User: The target is a pentapeptide repeat-containing protein from Bradymonadaceae, possibly a single domain of it: MDLPVFEGEVYERQDFSNGQSIGGEPYFRGEFYTCTFRDCDFNAADLSGVSFSDCTFEGCNLSVAKLDGTRLQDVYFKNCKLVGVDFSICGDFAFSVKFEQSNLHLASFWSKVMKRTQFIDCELIETNFTESDLSRSTFKDCDLSQAIFASTNLERADFRSARNFAIDPASNRVKKAKFSSTELAGLLYQFDLEIE

The starting antibody Fv is: VH: QVQLVQSGAEVKKPGASVKVSCKASGYILEKSIVGWFRQAPGQGLEWIGDILDLIGYRNYNEIFKGKATMTADTSTNTAYMELSSLRSEDTAVYYCSRDNGAIGYQYWGQGTLVTVSS VL: DIQMTQRPDSLSASVGDRVTMSCKSSQSLTSSSDLPPQLTWYQQKPGQPPKLLIYWASNRASGVPDRFSGSGSGTDFTFTISSLQPEDIATYYCQNSYRYPYTFGQGTKVEIK

Folding the sequences together gives this model.
Amino acid sequence: MDLPVFEGEVYERQDFSNGQSIGGEPYFRGEFYTCTFRDCDFNAADLSGVSFSDCTFEGCNLSVAKLDGTRLQDVYFKNCKLVGVDFSICGDFAFSVKFEQSNLHLASFWSKVMKRTQFIDCELIETNFTESDLSRSTFKDCDLSQAIFASTNLERADFRSARNFAIDPASNRVKKAKFSSTELAGLLYQFDLEIE
Amino acid sequence: QVQLVQSGAEVKKPGASVKVSCKASGYILEKSIVGWFRQAPGQGLEWIGDILDLIGYRNYNEIFKGKATMTADTSTNTAYMELSSLRSEDTAVYYCSRDNGAIGYQYWGQGTLVTVSS
Amino acid sequence: DIQMTQRPDSLSASVGDRVTMSCKSSQSLTSSSDLPPQLTWYQQKPGQPPKLLIYWASNRASGVPDRFSGSGSGTDFTFTISSLQPEDIATYYCQNSYRYPYTFGQGTKVEIK
């Protein structure tokens, strides 16, 4: 199915939560290249099948947006709300995202291949990383409270400034992953230790 | 147009509970974050918590955990906040608000005065 | 928790005066200097709910008159009314919207002489 193409556009202060569209389309749809969405509302928006390449979302609310078959290639989310977003159902081809100062509470990356992904100052509370490939990914200044790491590839991932994580080394691939020497308790949570 | 209409004032005795309602119009309440706040007489605002009912999201200020319970009813487009074990210090105006994305709490209910007196 | 401290607690000014008040946070409200601080300013008139005026420290919400402005970085923030109007009698609050729990300053009450 051919989608309309939008390139190099900047969309500011638009409300897409009520089914608004772009370019005379009957609903929000298109292939977006090198576009910026600033201060836009995508709350609960149906973005199924939409394609974003080299796009930036800045100050946007995408909480509970539907991403069924959505393609995200080199997409940067800055200062965004992404509460409850299911990324696991995005298209797998060339999936590449970066998050900075964003709220990903209850978001899911279940079974997603996302090597070398950067999370910077993000709230990753109850975020699901089960069966994902996060090898060489970075969790800089992130809150990982109750984040789920099960059968997750974390080889060479960087947790040195991450906090509140609980990662069982026996059930995850953690070879050469980086941790602060003062924050190792999160690797031992399964033993219910008293640490002073 | 987004509107939030709250239930009327309540007078309660210590130890009782109260349930404040917040009926939304102009949007589908369960799809947006609703924040709850209180303001004691002559005092500033306190954030109680956020609810995004569609996905079961509840995030309480730690000082209200076990005290406040946030729920919603999708059939009536109404959010609720219940306070238990009321004390005189819980006397306040209680507000609901819709979180408008990264902008913040833009739409507010008119407030519900809860008076706890022995 | 991030503490928010406002100064002054109250002020009086004449119609047309420039009014300035401050808000200080106990820690930075952003991860880097390249991102806007997550600080919100509200106006609350007697008997009314708060009204959001400024978000991200300096951005006016839609429909807010341009006499209202905000500035600041790090932990020090300023709210300004460039020319005070009679309808601006209210208490003004700053809010940490950076990290849970969200916290408010104690307010600055503005009155007309």
């Amino acid at each position: 199915m051919d989608l309309p193409v939008f390139e190099g556009e900047v969309y500011e202060r638009q409300d897409f939560s009520n089914g608004q569209s772009i370019g005379g389309e009957p609903y929000f749809r298109g292939e977006f290249y090198t576009c910026t969405f600033r201060d836009c509302d995508f709350n609960a928006a149906d973005l199924s099948g939409v394609s974003f390449s080299d796009c930036t979302f800045e100050g946007c609310n995408l909480s509970v947006a539907k991403l069924d078959g959505t393609r995200l290639q080199d997409v940067y989310f800055k200062n965004c709300k992404l509460v409850g977003v299911d990324f696991s159902i995005c298209g797998d081809f060339a999936f590449s995202v970066k998050f900075e100062q964003s709220n990903l509470h209850l978001a899911s990356f279940w079974s997603k291949v996302m090597k070398r992904t950067q999370f910077i100052d993000c709230e990753l509370i109850e975020t699901n990383f089960t069966e994902s490939d996060l090898s060489r990914s970075t969790f800089k200044d992130c809150d990982l409270s109750q984040a789920i790491f099960a059968s997750t590839n974390l080889e060479r991932a960087d947790f040195r400034s991450a906090r509140n994580f609980a990662i069982d080394p026996a059930s995850n691939r953690v070879k050469k992953a980086k941790f602060s020497s003062t924050e190792l308790a999160g690797l031992l949570y399964q033993f219910d230790l008293e640490i002073e | 147009q987004v509107q939030l209409v709250q239930s009327g004032a309540e007078v309660k005795k210590p130890g009782a509970s109260v349930k404040v309602s917040c009926k939304a119009s102009g949007y589908i309440l369960e799809k947006s974050i609703v924040g709850w706040f209180r303001q004691a007489p002559g005092q500033g605002l306190e954030w109680i918590g956020d609810i995004l009912d569609l996905i079961g999201y509840r995030n309480y200020n730690e000082i209200f955990k076990g005290k406040a319970t946030m729920t919603a009813d999708t059939s009536t487009n109404t959010a609720y906040m219940e306070l238990s074990s009321l004390r005189s210090e819980d006397t306040a105006v209680y507000y609901c608000s819709r979180d408008n994305g990264a902008i913040g709490y833009q739409y507010w209910g008119q407030g519900t005065l809860v008076t706890v007196s022995s | 928790d991030i503490q928010m401290t406002q100064r002054p607690d109250s002020l009086s000014a004449s119609v047309g005066d420039r009014v300035t008040m401050s808000c200080k946070s106990s820690q930075s409200l952003t991860s880097s200097s390249d991102l806007p601080p997550q600080l919100t300013w509200y106006q609350q008139k007697p008997g009314q709910p708060p009204k959001l005026l400024i978000y991200w420290a300096s951005n006016r919400a839609s429909g807010v008159p341009d006499r209202f402005s905000g500035s600041g970085s790090g932990t020090d923030f300023t709210f300004t009314i460039s020319s005070l109007q009679p309808e601006d009698i209210a208490t003004y609050y700053c809010q940490n919207s950076y990290r849970y729990p969200y916290t408010f300053g104690q307010g600055t009450k503005v009155e007309i002489k």

Where do they meet?

Advisor: On a patch of target strands and loops. VH covers the hydrophobic Val64, Val83 and Leu106 and reaches Asn43 and Lys81. VL meets a more polar stretch that includes Arg13, Asp39, Asn79, Gln101 and Asp121. Numbering is sequential along each chain, and antibody residues are marked VH or VL. Every structure and binding effect here is a computational prediction, not a measurement.

User: What does VL Asn59→Glu do? This CDR-L2 residue has no steady target contact.

Advisor: Predicted affinity stays about level, so the edit is not kept. The glutamate forms a salt bridge with target Arg13, and VL Tyr100 gains a hydrogen bond to target Asn103. The cost of pulling charges out of water may cancel the benefit.

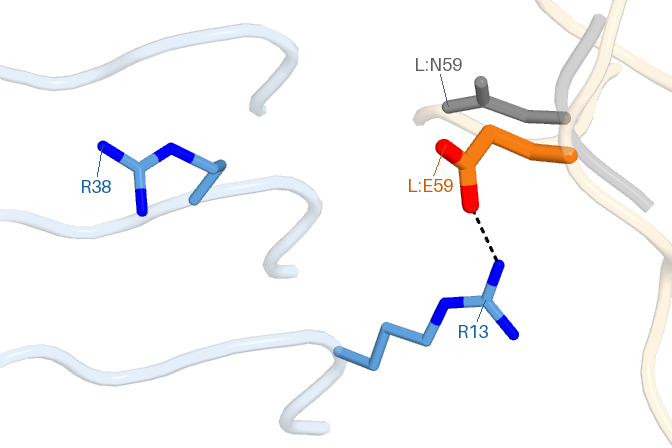
VL Asn59→Glu near target Arg13 and Arg38, with the old side chain gray, the new one orange and target residues blue. Here and below, any dashes link polar atoms that lie close in one sampled model; the text goes by what most predictions agree on, which may be fewer bonds.

User: What about VH Lys31→Arg with VH Tyr57→Thr? In CDR-H1, Lys31 touches target Ala44 and hydrogen-bonds to Asn43 through its backbone. In CDR-H2, Tyr57 lies against target Val83, His105 and Leu106.

Advisor: This mutant is predicted to bind far more weakly, with no reliable pose. Arginine preserves the charge and backbone, so the lost ring is the likelier cause, though the pair cannot establish that.

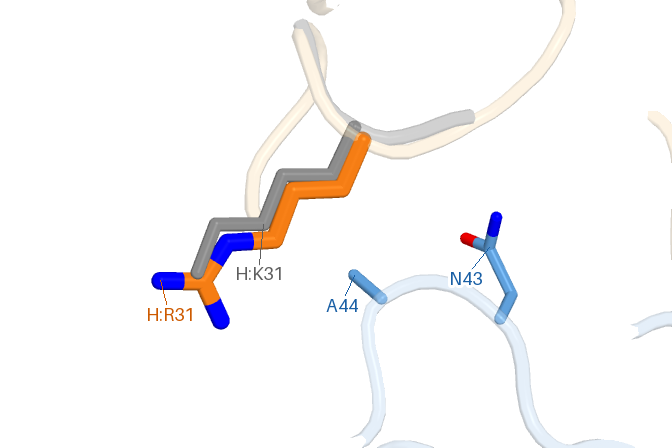
VH Lys31→Arg, overlaid on the earlier pose, near target Asn43 and Ala44.

User: And VH Leu52→Asp? This CDR-H2 leucine rests on target Val83.

Advisor: Predicted affinity falls sharply, and the complex cannot be modelled with confidence. A carboxylate probably suits this hydrophobic spot poorly, since it would shed water without finding a partner.

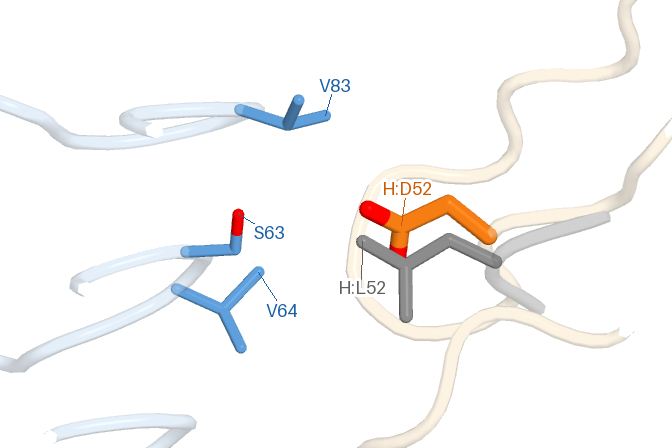
VH Leu52→Asp, overlaid on the earlier pose, near target Ser63, Val64 and Val83.

User: How does VH Tyr57→Asn fare with VL Arg60→Gln? The tyrosine covers target Val83, His105 and Leu106, and the arginine's backbone, in CDR-L2, hydrogen-bonds to target Arg13.

Advisor: The pair is predicted to impair binding severely, leaving no dependable pose. Glutamine could still make a backbone bond, so suspicion falls on the tyrosine edit, without proof from this mutant.

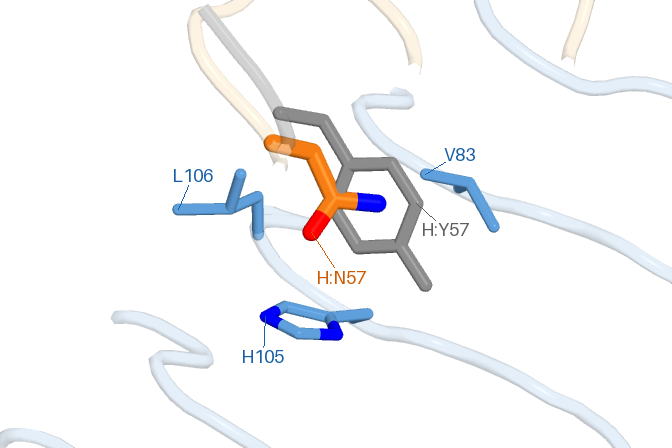
VH Tyr57→Asn near target Val83, His105 and Leu106.

User: In CDR-H3, what about VH Asp99→Asn with VH Gly101→Thr? Both hold target Lys81, the aspartate by a salt bridge and the glycine by a backbone hydrogen bond.

Advisor: Predicted affinity hardly moves, and the starting design stays. Both new residues only graze the target, and VL Tyr98 stops packing against target Gln101. New contacts may compensate: VH Arg98 pairs with target Asp41, VH Ile33 meets Lys81, and VH Ala102 meets Cys80.

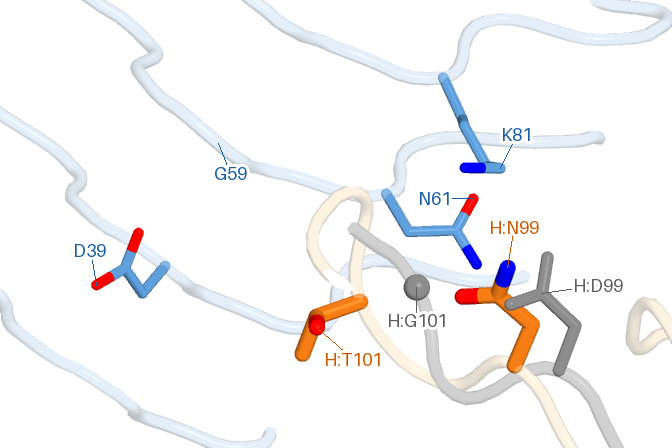
VH Asp99→Asn and Gly101→Thr near target Asp39, Gly59, Asn61 and Lys81.

User: What happens with VL Gln38→Arg? This CDR-L1 glutamine hydrogen-bonds to target Asn79.

Advisor: It is predicted to diminish binding greatly, and no trustworthy pose emerges. The longer, charged arginine may not fit where a neutral amide does.

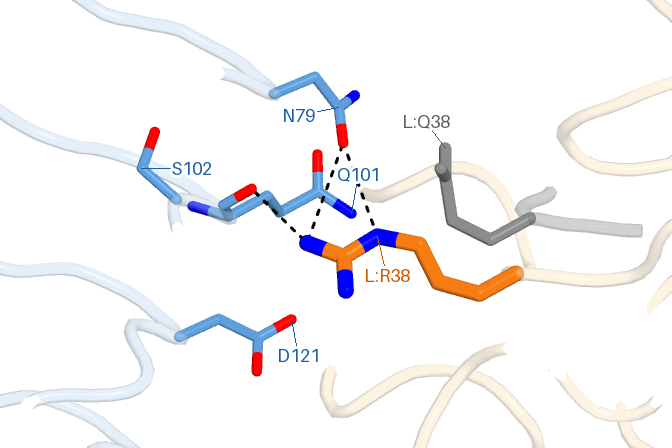
VL Gln38→Arg near target Asn79, Gln101, Ser102 and Asp121.

User: And VL Tyr98→Phe, in CDR-L3? The tyrosine leans on target Gln101 and hydrogen-bonds to Asp121.

Advisor: Predicted affinity decreases steeply, and the pose becomes uncertain. Only the hydroxyl is removed, which suggests that its bond to Asp121 is an anchor.

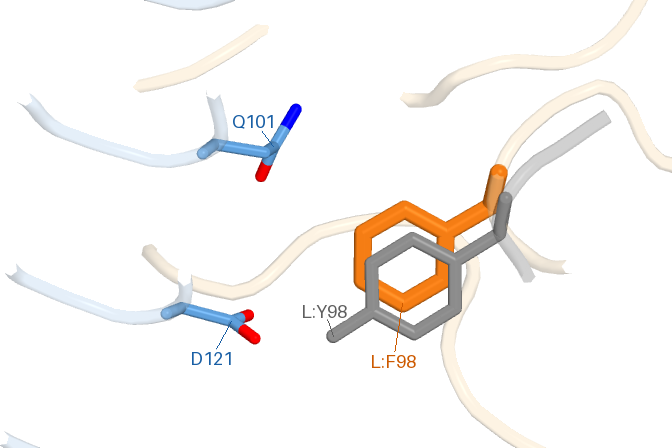
VL Tyr98→Phe near target Gln101 and Asp121.

User: What about VL Leu35→Val with VL Arg99→Tyr? Leu35, in CDR-L1, touches target Lys78, Glu100 and Gln101. Arg99, in CDR-L3, forms a salt bridge with target Asp121 but also sits near the like-charged Arg163.

Advisor: The mutant is predicted to bind much more weakly and has no convincing pose. Valine has less reach and tyrosine cannot form the salt bridge, so either could be responsible.

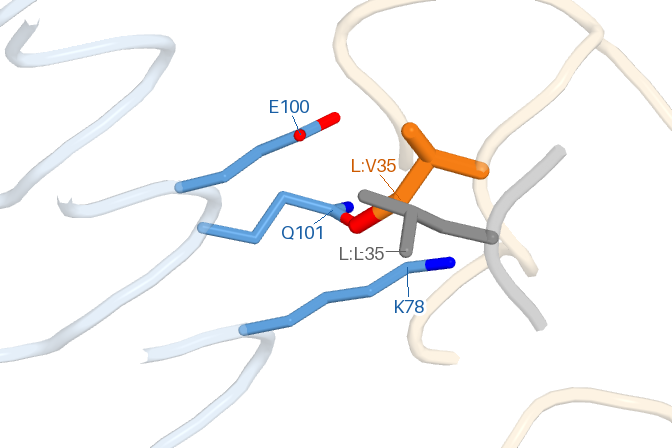
VL Leu35→Val near target Lys78, Glu100 and Gln101.

User: What does VH Tyr57→Asn do alone, replacing the ring against target Val83, His105 and Leu106?

Advisor: Predicted affinity falls a long way, with no reliable pose. This edit is therefore enough to account for the earlier result with VL Arg60→Gln. Asparagine is probably too small and polar to cover the patch.

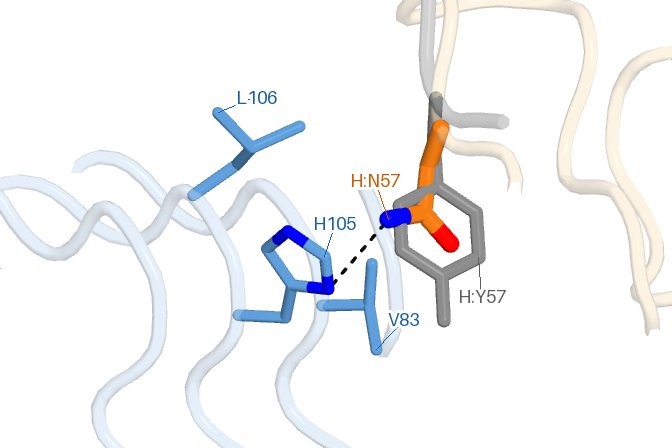
VH Tyr57→Asn alone, near target Val83, His105 and Leu106.

User: How about VH Arg58→Thr with VL Tyr100→Phe? Arg58, in CDR-H2, makes no lasting target contact, while Tyr100, in CDR-L3, rests against target Glu123.

Advisor: Together they are predicted to improve binding, and this becomes the best design so far. Thr58 stays clear of the target, and Phe100 only brushes target Asn103 and His105. However, VH Leu52 now reaches target Val64, and VH Tyr57 hydrogen-bonds to His105. CDR-H2 may be settling more snugly, but neither edit can be credited alone.

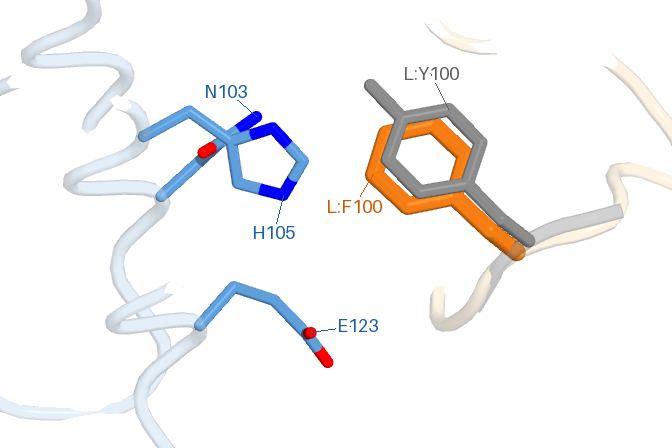
VL Tyr100→Phe near target Asn103, His105 and Glu123.

User: On that design, what does VL Arg99→Leu do? The arginine pairs with target Asp121, close to Arg163.

Advisor: It is predicted to impair binding heavily. Leucine makes only glancing contact with target Glu123, which VL Phe100 now packs against. The salt bridge apparently outweighs any repulsion from Arg163, consistent with the earlier tyrosine at this position.

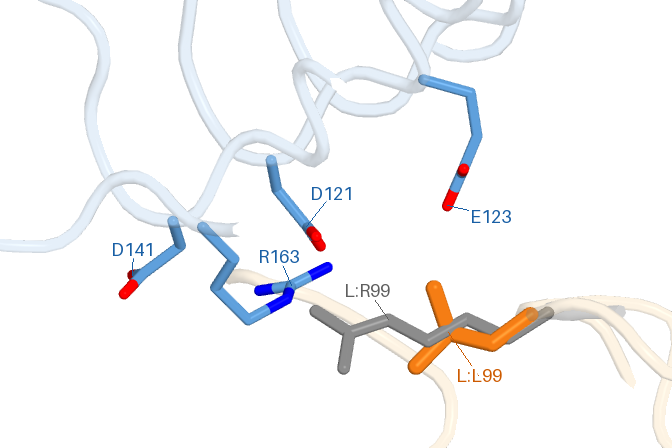
VL Arg99→Leu near target Asp121, Glu123, Asp141 and Arg163.

User: And VH Asp99→Tyr with VL Tyr98→Phe? The aspartate pairs with target Lys81, and the tyrosine touches target Gln101 and Asp121, hydrogen-bonding to the latter.

Advisor: Predicted affinity decreases drastically, and no pose is well supported. VL Tyr98→Phe does as much by itself in the starting design, so this says little about the VH edit.

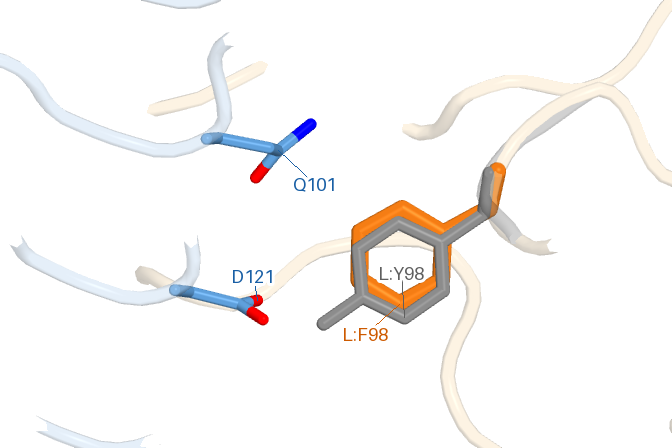
VL Tyr98→Phe near target Gln101 and Asp121.

User: What about VH Tyr57→His? In the best design so far, the tyrosine covers target Val83, His105 and Leu106 and hydrogen-bonds to His105.

Advisor: This is predicted to diminish binding sharply, leaving the pose unresolved. Aromaticity alone seems insufficient: like asparagine and threonine, histidine offers less hydrophobic surface and reach than tyrosine.

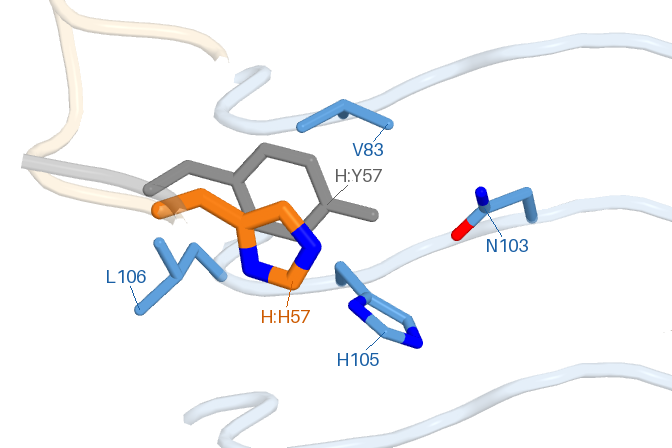
VH Tyr57→His, overlaid on the earlier pose, near target Val83, Asn103, His105 and Leu106.

User: And VH Ile55→Val? This CDR-H2 isoleucine contacts target Val64, Val83 and Leu106.

Advisor: The mutant is predicted to bind far more tightly and becomes the best design so far. Valine keeps target Val64 and trades Val83 and Leu106 for Gly84, while VH Tyr57 loses its hydrogen bond to His105. Those contacts do not explain so large a gain, though a smaller side chain may relieve crowding.

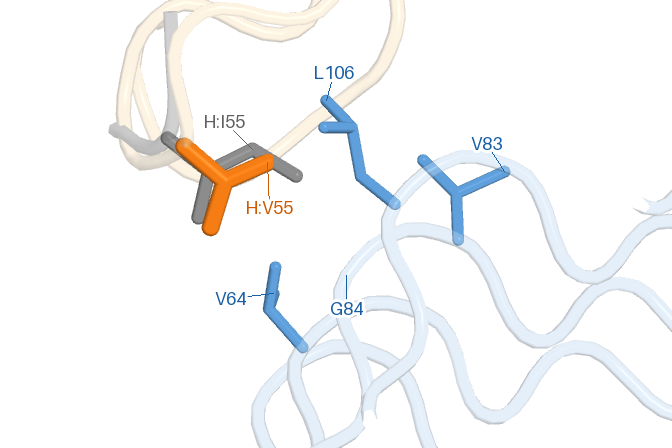
VH Ile55→Val near target Val64, Val83, Gly84 and Leu106.

User: What about VH Val34→Leu with VL Thr30→Gly? Val34, in CDR-H1, has no steady contact with the target, and Thr30, in CDR-L1, hydrogen-bonds to target Gln101.

Advisor: Predicted affinity rises, and both edits are kept. Leu34 remains off the target, and Gly30 scarcely meets Gln101. VL Ser31 shifts a hydrogen bond from target Glu100 to Asp121, and VL Leu35 exchanges Glu100 for Asn79. Glycine may let the loop resettle, but an indirect effect of Leu34 is also possible.

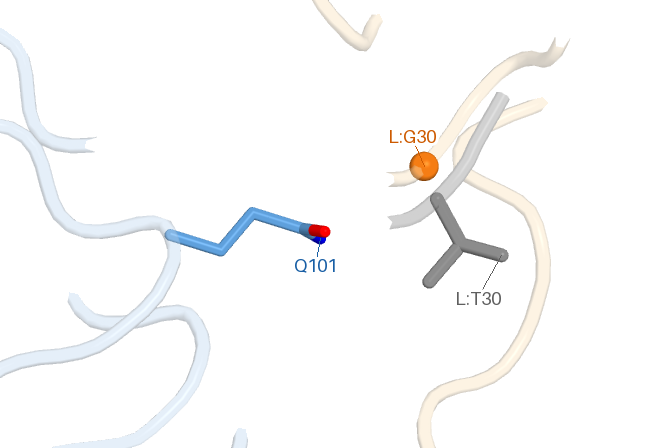
VL Thr30→Gly near target Gln101.

User: Which design is best overall?

Advisor: The one carrying VH Val34→Leu, Ile55→Val and Arg58→Thr with VL Thr30→Gly and Tyr100→Phe. It is predicted to bind far more tightly than the start, with a confidently modelled interface.

Its sequence is: VH: QVQLVQSGAEVKKPGASVKVSCKASGYILEKSILGWFRQAPGQGLEWIGDILDLVGYTNYNEIFKGKATMTADTSTNTAYMELSSLRSEDTAVYYCSRDNGAIGYQYWGQGTLVTVSS VL: DIQMTQRPDSLSASVGDRVTMSCKSSQSLGSSSDLPPQLTWYQQKPGQPPKLLIYWASNRASGVPDRFSGSGSGTDFTFTISSLQPEDIATYYCQNSYRFPYTFGQGTKVEIK

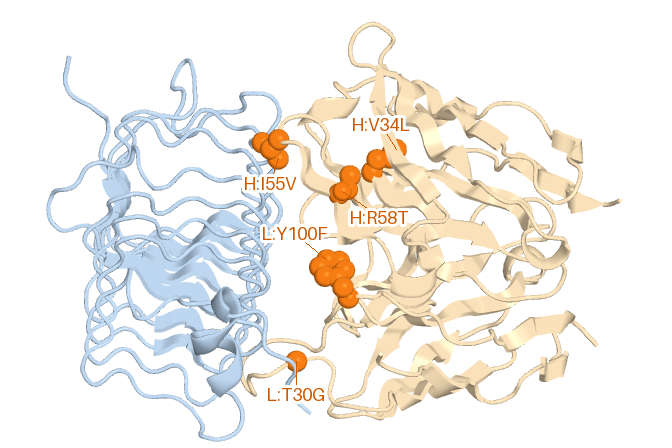
The whole final complex, with the target pale blue, the antibody pale orange and side chains that differ from the start as orange spheres.

User: So what does this target want from a binder?

Advisor: The predictions favor hydrophobic cover over target Val64, Val83 and Leu106, with leucine at VH 52, tyrosine at VH 57 and the compact valine at VH 55. On the polar side, they favor serving target Asp121 with both the hydroxyl of VL Tyr98 and the charge of VL Arg99, and meeting Asn79 with the neutral amide of VL Gln38.

There seems to be more freedom at VL 30, VL 100 and the CDR-H3 contacts to target Lys81, although these are only changed in pairs. An extra salt bridge to target Arg13 brings no clear predicted gain. The changes to avoid are a negative charge against Val83, a smaller polar residue at VH 57, arginine at VL 38, and removal of the hydroxyl or charge that meets Asp121.